Q: The target is 6-carboxy-5,6,7,8-tetrahydropterin synthase from Alphaproteobacteria, possibly a single domain of it.

Target sequence: MLIYKDFTFDSAHVLEGYDKTHPYGRVHGHSFRARVWIKGNPESKNSMITDLGFIDKECENVKVLLDHNTLNNVDGLTNPTLEGLCIFIWKKLIIKFSDLNKIEVHRDQSGEGCIYHGPEKN

Starting binder: SKKSREELRDEAFAKAMKAIKKYGSEEDLYLFALYFKWALEAGLKSSQQKELLKAVKEKEMPKKTKKDLVDRIEYIGRIIEKKEQ

In silico complex, binder last:
């Protein structure tokens, strides 16, 4: 069984390598929607991993890092792209959820999104 | 070449152990979490879960971090034992 939680964040970024007077050197704002998928255990009475309140709390902890922030300033976010956001959110949440399944990040206004299942095992 | 399920399990277990023994930052927690997840998916043994638990209990780390890891590893141990019966 898979369960999911959505959260939204509004973030900005600045393209590197441009003079501030150049149009690309200006701040760009975007609205994002993240979807966090966790494999649930329906018989887990004592599992905090399937607790929706715990999922909500940990998603909020990640949201606080991204929301109303300039992504260029977020520690551990290498690239302010859909794929970079997926990897960032994965890295934060895998620490809390052993059954983290996948992360999605969407720009719903442009109809674009990324789905990330974690790193390849090889 | 494609590794067997057991090879993947033992390799992930060893990397999870290395992350605990090296522990110094949030990156080590991420590596532990990732390799623990991979080891679980590949069939982590009860003996390996007990080794991970011992390593966490013996490693110097912040009290909250240690409690969170101990609780998670102990919970998984109960799941593994249920499946083995």
């Amino acid at each position: 069984m898979l369960i999911y939680k959505d959260f939204t964040f509004d973030s900005a970024h600045v393209l590197e390598g441009y003079d501030k007077t150049h149009p690309y050197g200006r701040v760009h704002g975007h609205s994002f929607r993240a979807r966090v998928w966790i494999k649930g255990n329906p018989e887990s009475k004592n599992s905090m991993i399937t607790d929706l309140g715990f999922i909500d709390k940990e998603c909020e902890n990640v949201k606080v890092l991204l929301d109303h922030n300039t992504l260029n300033n977020v520690d551990g976010l290498t690239n302010p792209t859909l794929e970079g956001l997926c990897i960032f959110i994965w890295k934060k949440l895998i620490i809390k959820f052993s059954d983290l399944n996948k992360i999605e990040v969407h720009r719903d206004q442009s109809g674009e999104g990324c789905i990330y299942h974690g790193p390849e095992k090889n | 070449s494609k590794k067997s399920r057991e090879e993947l399990r033992d390799e992930a277990f060893a990397k999870a152990m290395k992350a605990i023994k090296k522990y110094g930052s949030e990156e080590d927690l991420y590596l532990f979490a990732l390799y623990f997840k991979w080891a679980l998916e590949a069939g982590l043994k009860s003996s390996q879960q007990k080794e991970l638990l011992k390593a966490v209990k013996e490693k110097e780390m912040p009290k909250k971090t240690k409690k969170d890891l101990v609780d998670r590893i102990e919970y998984i141990g109960r799941i593994i034992e249920k499946k083995e019966q």

A: All structures and binding effects here come from computation rather than measurement.

Q: The binder's Leu29 rests on target Ile95, and its Leu34 on target Pro119. Do Leu29→Thr and Leu34→Glu weaken the interaction?

A: Yes, they are predicted to weaken it, so the starting binder remains the current lead. The variant has no reliable placement on the target. Polar side chains may suit these nonpolar contacts poorly.

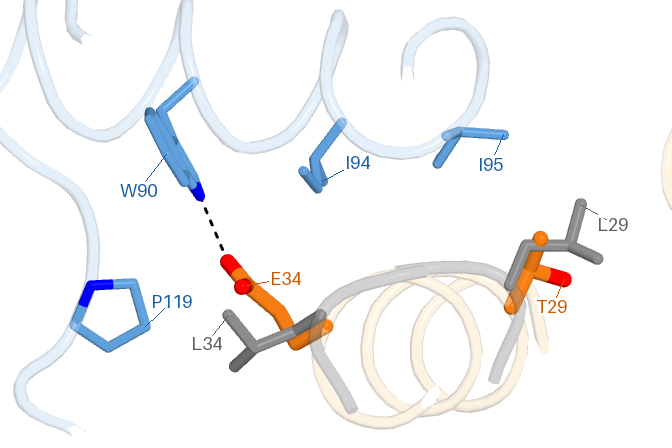
Leu29→Thr and Leu34→Glu near target Ile95 and Pro119, with old side chains gray, new ones orange and target residues blue. Each close-up shows one of several predicted models, with close polar atoms joined by dashes; the text follows the consensus of the predictions, so the two can differ.

Q: Binder Glu26 forms a salt bridge with target Lys92 and, like Leu29, touches target Ile95. Is binding diminished with Glu26→Trp and Leu29→Met?

A: Yes, predicted binding is diminished. Met29 keeps the Ile95 contact, while Trp26 lies against target Lys91 and Lys92. That packing may not repay the lost charge pairing.

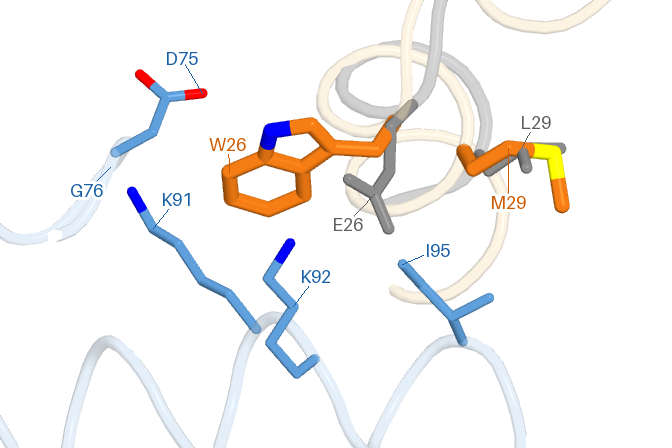
Glu26→Trp and Leu29→Met near target Lys91, Lys92 and Ile95.

Q: Binder Asp68 pairs with target Lys96, as Glu26 does with Lys92. Would Glu26→Leu with Asp68→Ser make the binder better?

A: Probably not; it looks worse. Neither new residue keeps a stable contact, suggesting that at least one of these salt bridges is useful.

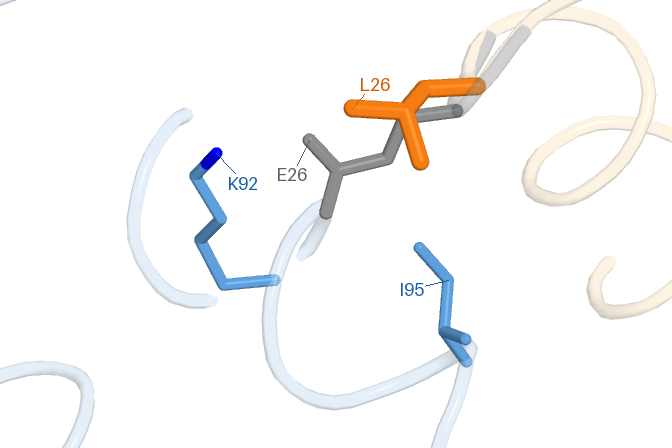
Glu26→Leu near target Lys92 and Ile95.

Q: Binder Tyr30 lies against target Lys91 and Ile94, and Ala33 against Ile94. Suppose Tyr30→His and Ala33→Lys are introduced. What happens to binding?

A: It would probably weaken greatly, and no dependable bound structure emerges. Histidine offers less nonpolar surface, and lysine may crowd the space alanine fits.

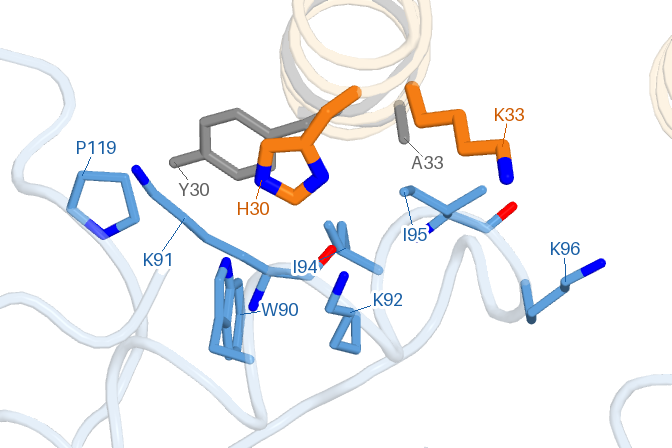
Tyr30→His and Ala33→Lys overlaid on the current lead's pose, near target Lys91 and Ile94.

Q: Binder Leu40 only grazes target Ser98, and Ile79 grazes target Asn41. Do Leu40→Thr and Ile79→Thr weaken the interaction?

A: No, the modelled interaction is essentially unaffected, and the current lead stays. Neither threonine makes a lasting contact, though binder Arg72 now touches target Ser98. Both positions seem peripheral.

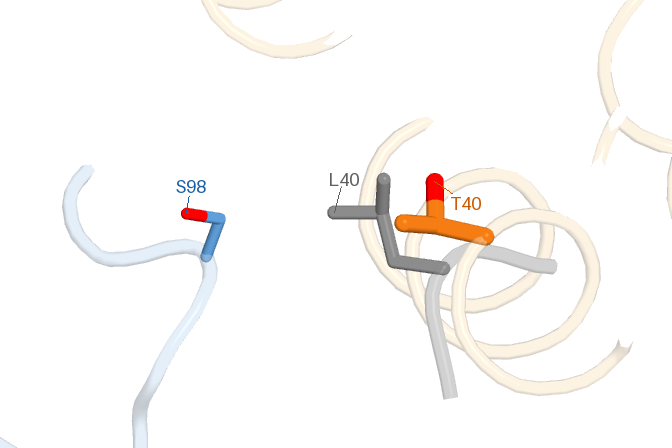
Leu40→Thr near target Ser98.

Q: Back at the binder residues covering target Ile94, is binding diminished with Tyr30→Asp and Ala33→Leu?

A: Yes, it is predicted to fall sharply, leaving the binder's placement uncertain. Aspartate would put a charge beside a hydrophobic residue, and leucine may be too bulky. Either could be responsible.

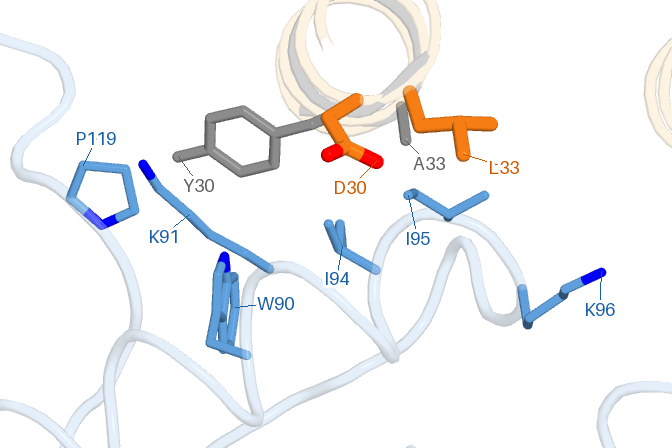
Tyr30→Asp and Ala33→Leu overlaid on the current lead's pose, near target Ile94 and Ile95.

Q: Binder Lys37 lies along target Trp90 and Ile94 and hydrogen-bonds to the backbone of Ser98 and Leu100. Would Lys37→Ser, with Ala33→Lys beside target Ile94, make the binder better?

A: Probably not; it looks far worse, with no trustworthy complex. Serine is likely too short to reach that backbone, and crowding at position 33 may contribute.

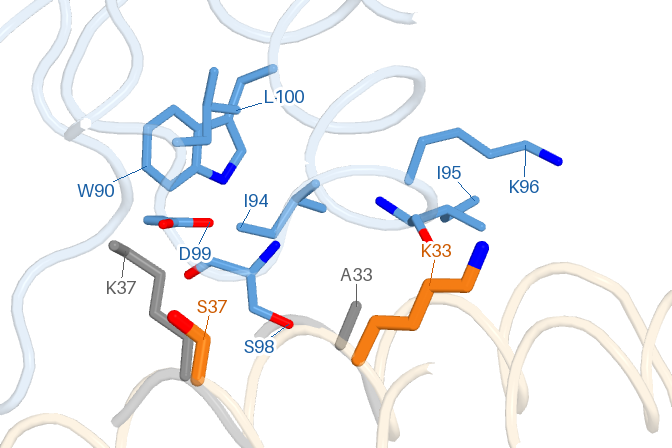
Ala33→Lys and Lys37→Ser overlaid on the current lead's pose, near target Ile94, Ser98 and Leu100.

Q: Binder Glu27 just brushes target Lys91. Suppose Glu27→Asp is combined with Lys37→His at the backbone-binding position. What happens?

A: Binding would probably weaken. Asp27 has no stable contact. His37 keeps target Ile94 and the Ser98 hydrogen bond but loses Trp90 and Leu100, so it seems only a partial substitute. The binder's Glu26 salt bridge and Leu29 packing also disappear.

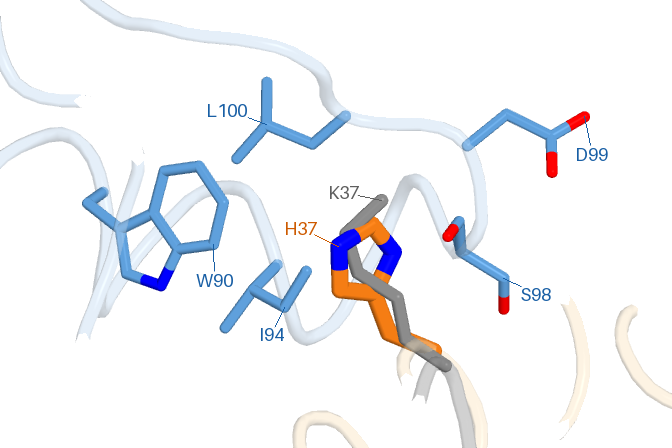
Lys37→His near target Trp90, Ile94, Ser98 and Leu100.

Q: Binder Tyr75 hydrogen-bonds to target Ser47, while Tyr30 covers target Lys91 and Ile94. Do Tyr75→Phe and Tyr30→Asn weaken the interaction?

A: Yes, severely in the prediction, which finds no convincing binding arrangement. Phenylalanine lacks the hydrogen-bonding hydroxyl, and asparagine probably cannot replace the ring's packing.

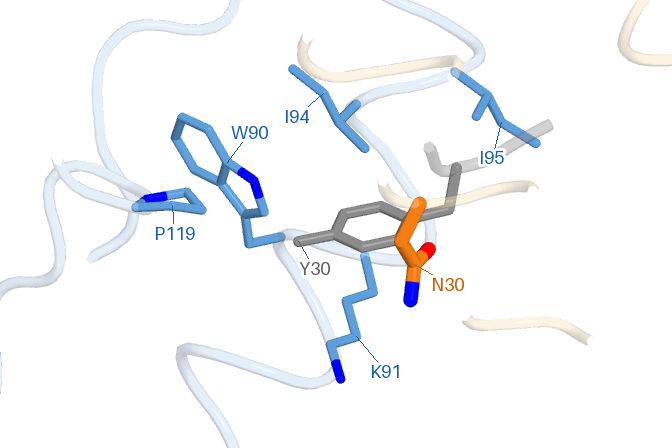
Tyr30→Asn near target Lys91 and Ile94.

Q: Binder Leu8 has only a glancing contact with target Asn122. Is binding diminished when Leu8→Glu accompanies Tyr30→Lys over target Lys91 and Ile94?

A: Yes, computed binding is greatly diminished, and the position of the binder is unresolved. Lys30 would bring positive charge toward target Lys91. Tyr30 loss recurs in these large setbacks, though always alongside another mutation.

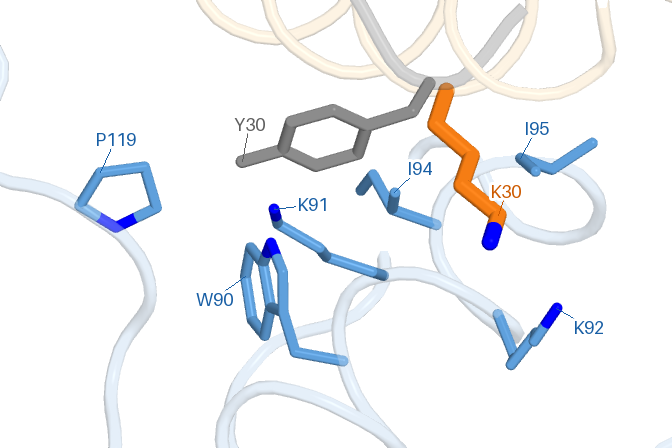
Tyr30→Lys overlaid on the current lead's pose, near target Lys91, Lys92 and Ile94.

Q: Binder Glu41 forms a salt bridge with target Lys121, and Glu26 with Lys92. Would Glu26→Ala and Glu41→Asp make the binder better?

A: Probably not; it looks worse. The shorter Asp41 still pairs with Lys121, whereas Ala26 loses contact with the target, making position 26 the likelier cause.

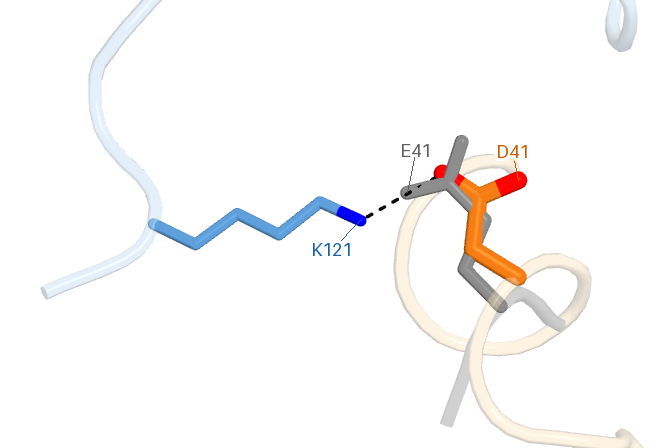
Glu41→Asp near target Lys121.

Q: Binder Gln49 has no consistent target contact, and Tyr75 bonds to target Ser47. Suppose Gln49→Val and Tyr75→Lys are introduced. What happens to binding?

A: It would likely improve, and this design becomes the current lead, carrying both mutations forward. Val49 makes no stable contact, and Lys75 only skims target Ile49. Binder Glu27 gains a salt bridge with target Lys91, while Lys37 loses its packing on target Trp90. The Ser47 bond appears dispensable, but the mutated residues' contacts do not explain the gain.

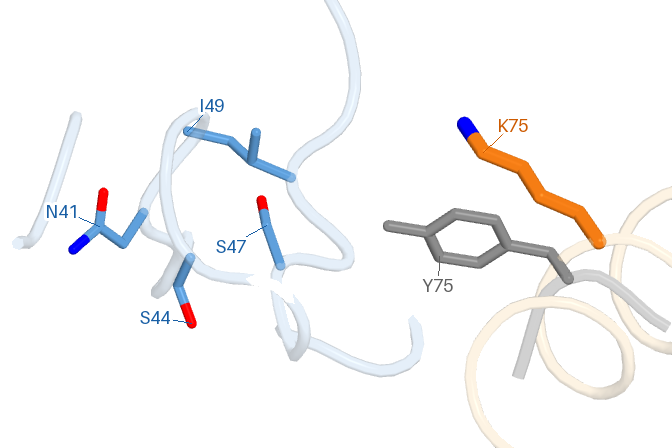
Tyr75→Lys near target Ser47 and Ile49.

Q: In this lead, binder Arg72 touches target Lys96 and hydrogen-bonds to the backbone of Ile95 and Lys96, while Ile76 grazes target Ser98. Do Arg72→Leu and Ile76→Gln weaken the interaction?

A: No, the predicted interaction tightens greatly, and both mutations join the current lead. Leu72 packs against Ile95 and Lys96, and Gln76 against Ser98. Binder Ala33 gains the Ile95 contact that Leu29 loses, and Lys37 regains target Trp90.

Leucine plausibly suits Ile95 and the hydrocarbon stem of Lys96, and removes a positive charge beside that lysine, although binder Lys64 now sits near it. Neither mutation can be credited alone.

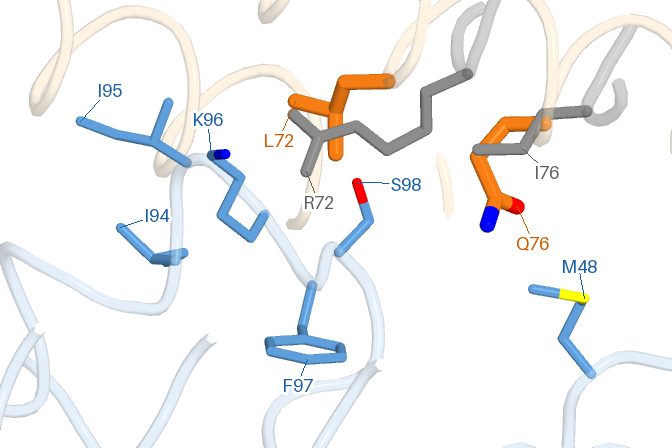
Arg72→Leu and Ile76→Gln near target Ile95, Lys96 and Ser98.

Q: Binder Tyr30 still covers target Lys91 and Ile94. Lys37 touches target Trp90, Ile94 and Ser98 and bonds to the Ser98 and Leu100 backbone. Is binding diminished with Tyr30→Trp and Lys37→Leu?

A: Yes, it is expected to drop steeply, with no reliable docking. Leucine's side chain cannot form those hydrogen bonds, and tryptophan may be too large for the tyrosine's place.

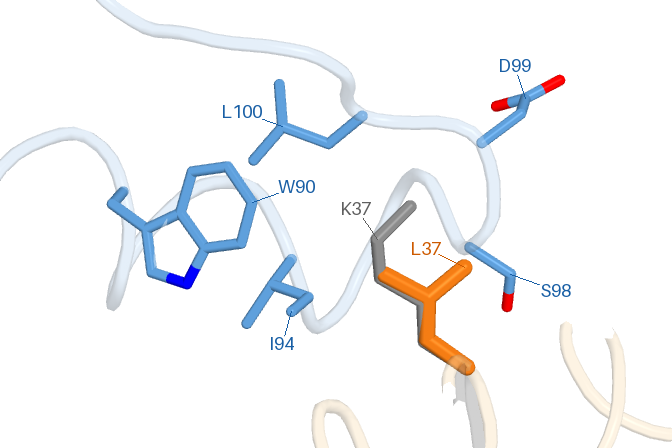
Lys37→Leu overlaid on the current lead's pose, near target Trp90, Ser98 and Leu100.

Q: Binder Lys15 has no regular target contact, and Leu34 rests on target Pro119. Would Lys15→Thr and Leu34→Glu make the binder better?

A: Probably not; it looks worse. Thr15 makes no stable contact. Glu34 touches target Pro119 and Trp90 and hydrogen-bonds to the latter, but binder Lys37 loses its packing on target Ile94. Both designs with Glu34 fare worse, hinting that a charge suits this nonpolar spot less than leucine does.

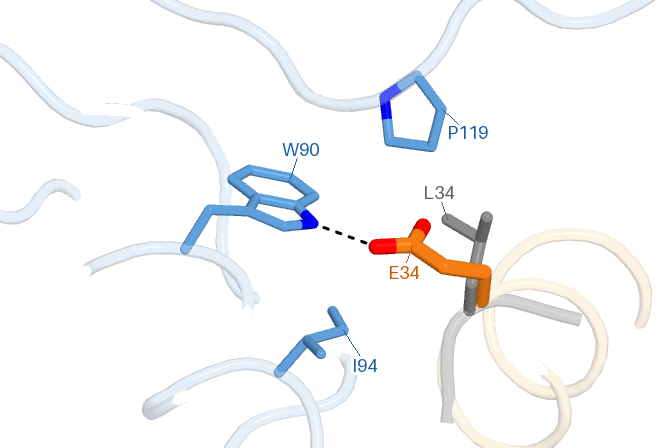
Leu34→Glu near target Trp90, Ile94 and Pro119.

Q: Binder Gln76 lies against target Ser98, whose backbone Lys37 binds. Suppose Gln76→Tyr and Lys37→Leu are introduced. What happens to binding?

A: It would probably weaken greatly, and the complex is poorly defined. Tyr30 is intact this time, which adds suspicion that losing Lys37's hydrogen bonds is costly, though the bulky Tyr76 may also interfere.

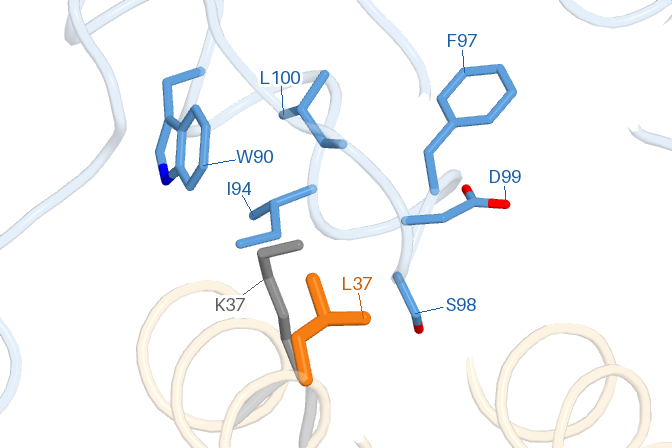
Lys37→Leu overlaid on the current lead's pose, near target Ile94, Ser98 and Leu100.

Q: Binder Glu27 now only brushes target Lys91, and Leu69 has no persistent target contact. Do Glu27→Ile and Leu69→Gln weaken the interaction?

A: Yes, a large loss is predicted, with no credible bound arrangement. Such marginal contacts do not explain it. Glu27's charge may matter near the target's lysines, or Leu69 may support the binder's own fold.

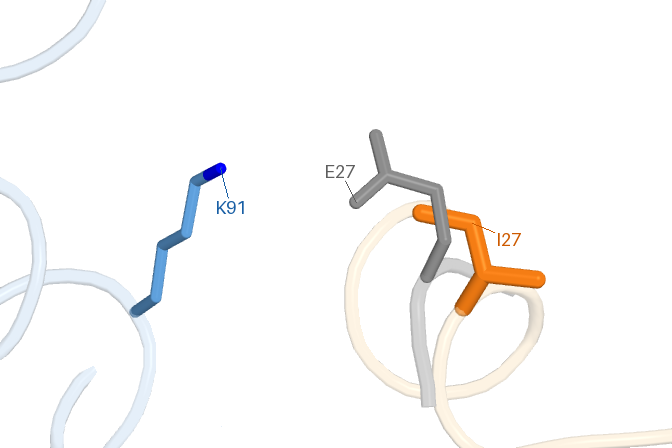
Glu27→Ile near target Lys91.

Q: Which design is best overall?

A: The one carrying Gln49→Val, Tyr75→Lys, Arg72→Leu and Ile76→Gln. It is predicted to bind far better than the starting binder, with a confidently modelled interface.

Final sequence: SKKSREELRDEAFAKAMKAIKKYGSEEDLYLFALYFKWALEAGLKSSQVKELLKAVKEKEMPKKTKKDLVDLIEKQGRIIEKKEQ

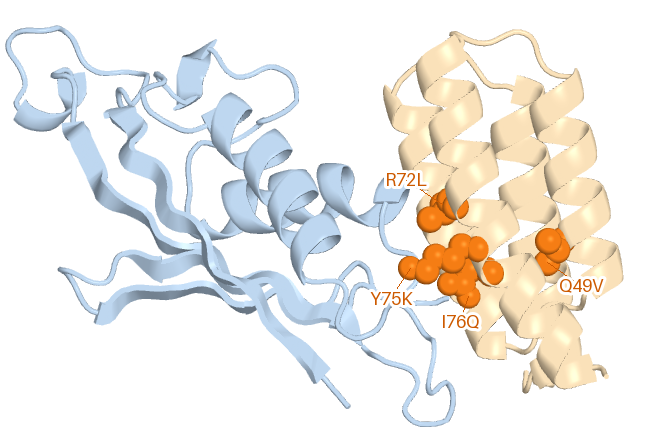
The final complex, with the target pale blue, the binder pale orange and side chains that differ from the start as orange spheres.

Q: What does this target want from a binder?

A: The predictions favor nonpolar cover for the target's Ile94 and Ile95, supplied by the binder's second and fourth helices: a tyrosine ring at position 30, a small alanine at 33 and leucine at 72. Binder position 37 seems to need lysine, whose long chain packs on target Trp90 and Ile94 while its tip reaches the Ser98 and Leu100 backbone. Binder Gln76 also meets Ser98.

Binder Leu34 rests on target Pro119, and Trp38, which is never varied, spans Pro119 to Lys121. Acidic partners suit the target's lysines, with binder Glu41 pairing with Lys121 and Asp68 with Lys96. Designs replacing binder Glu26 or Glu27 also fare worse, although neither forms a salt bridge in the final model.

The predictions disfavor replacing binder Tyr30 or Lys37, enlarging Ala33, putting a negative charge at position 34, or stripping acids from around the target's lysines. Since every design changes a pair of residues, each of these preferences is an inference.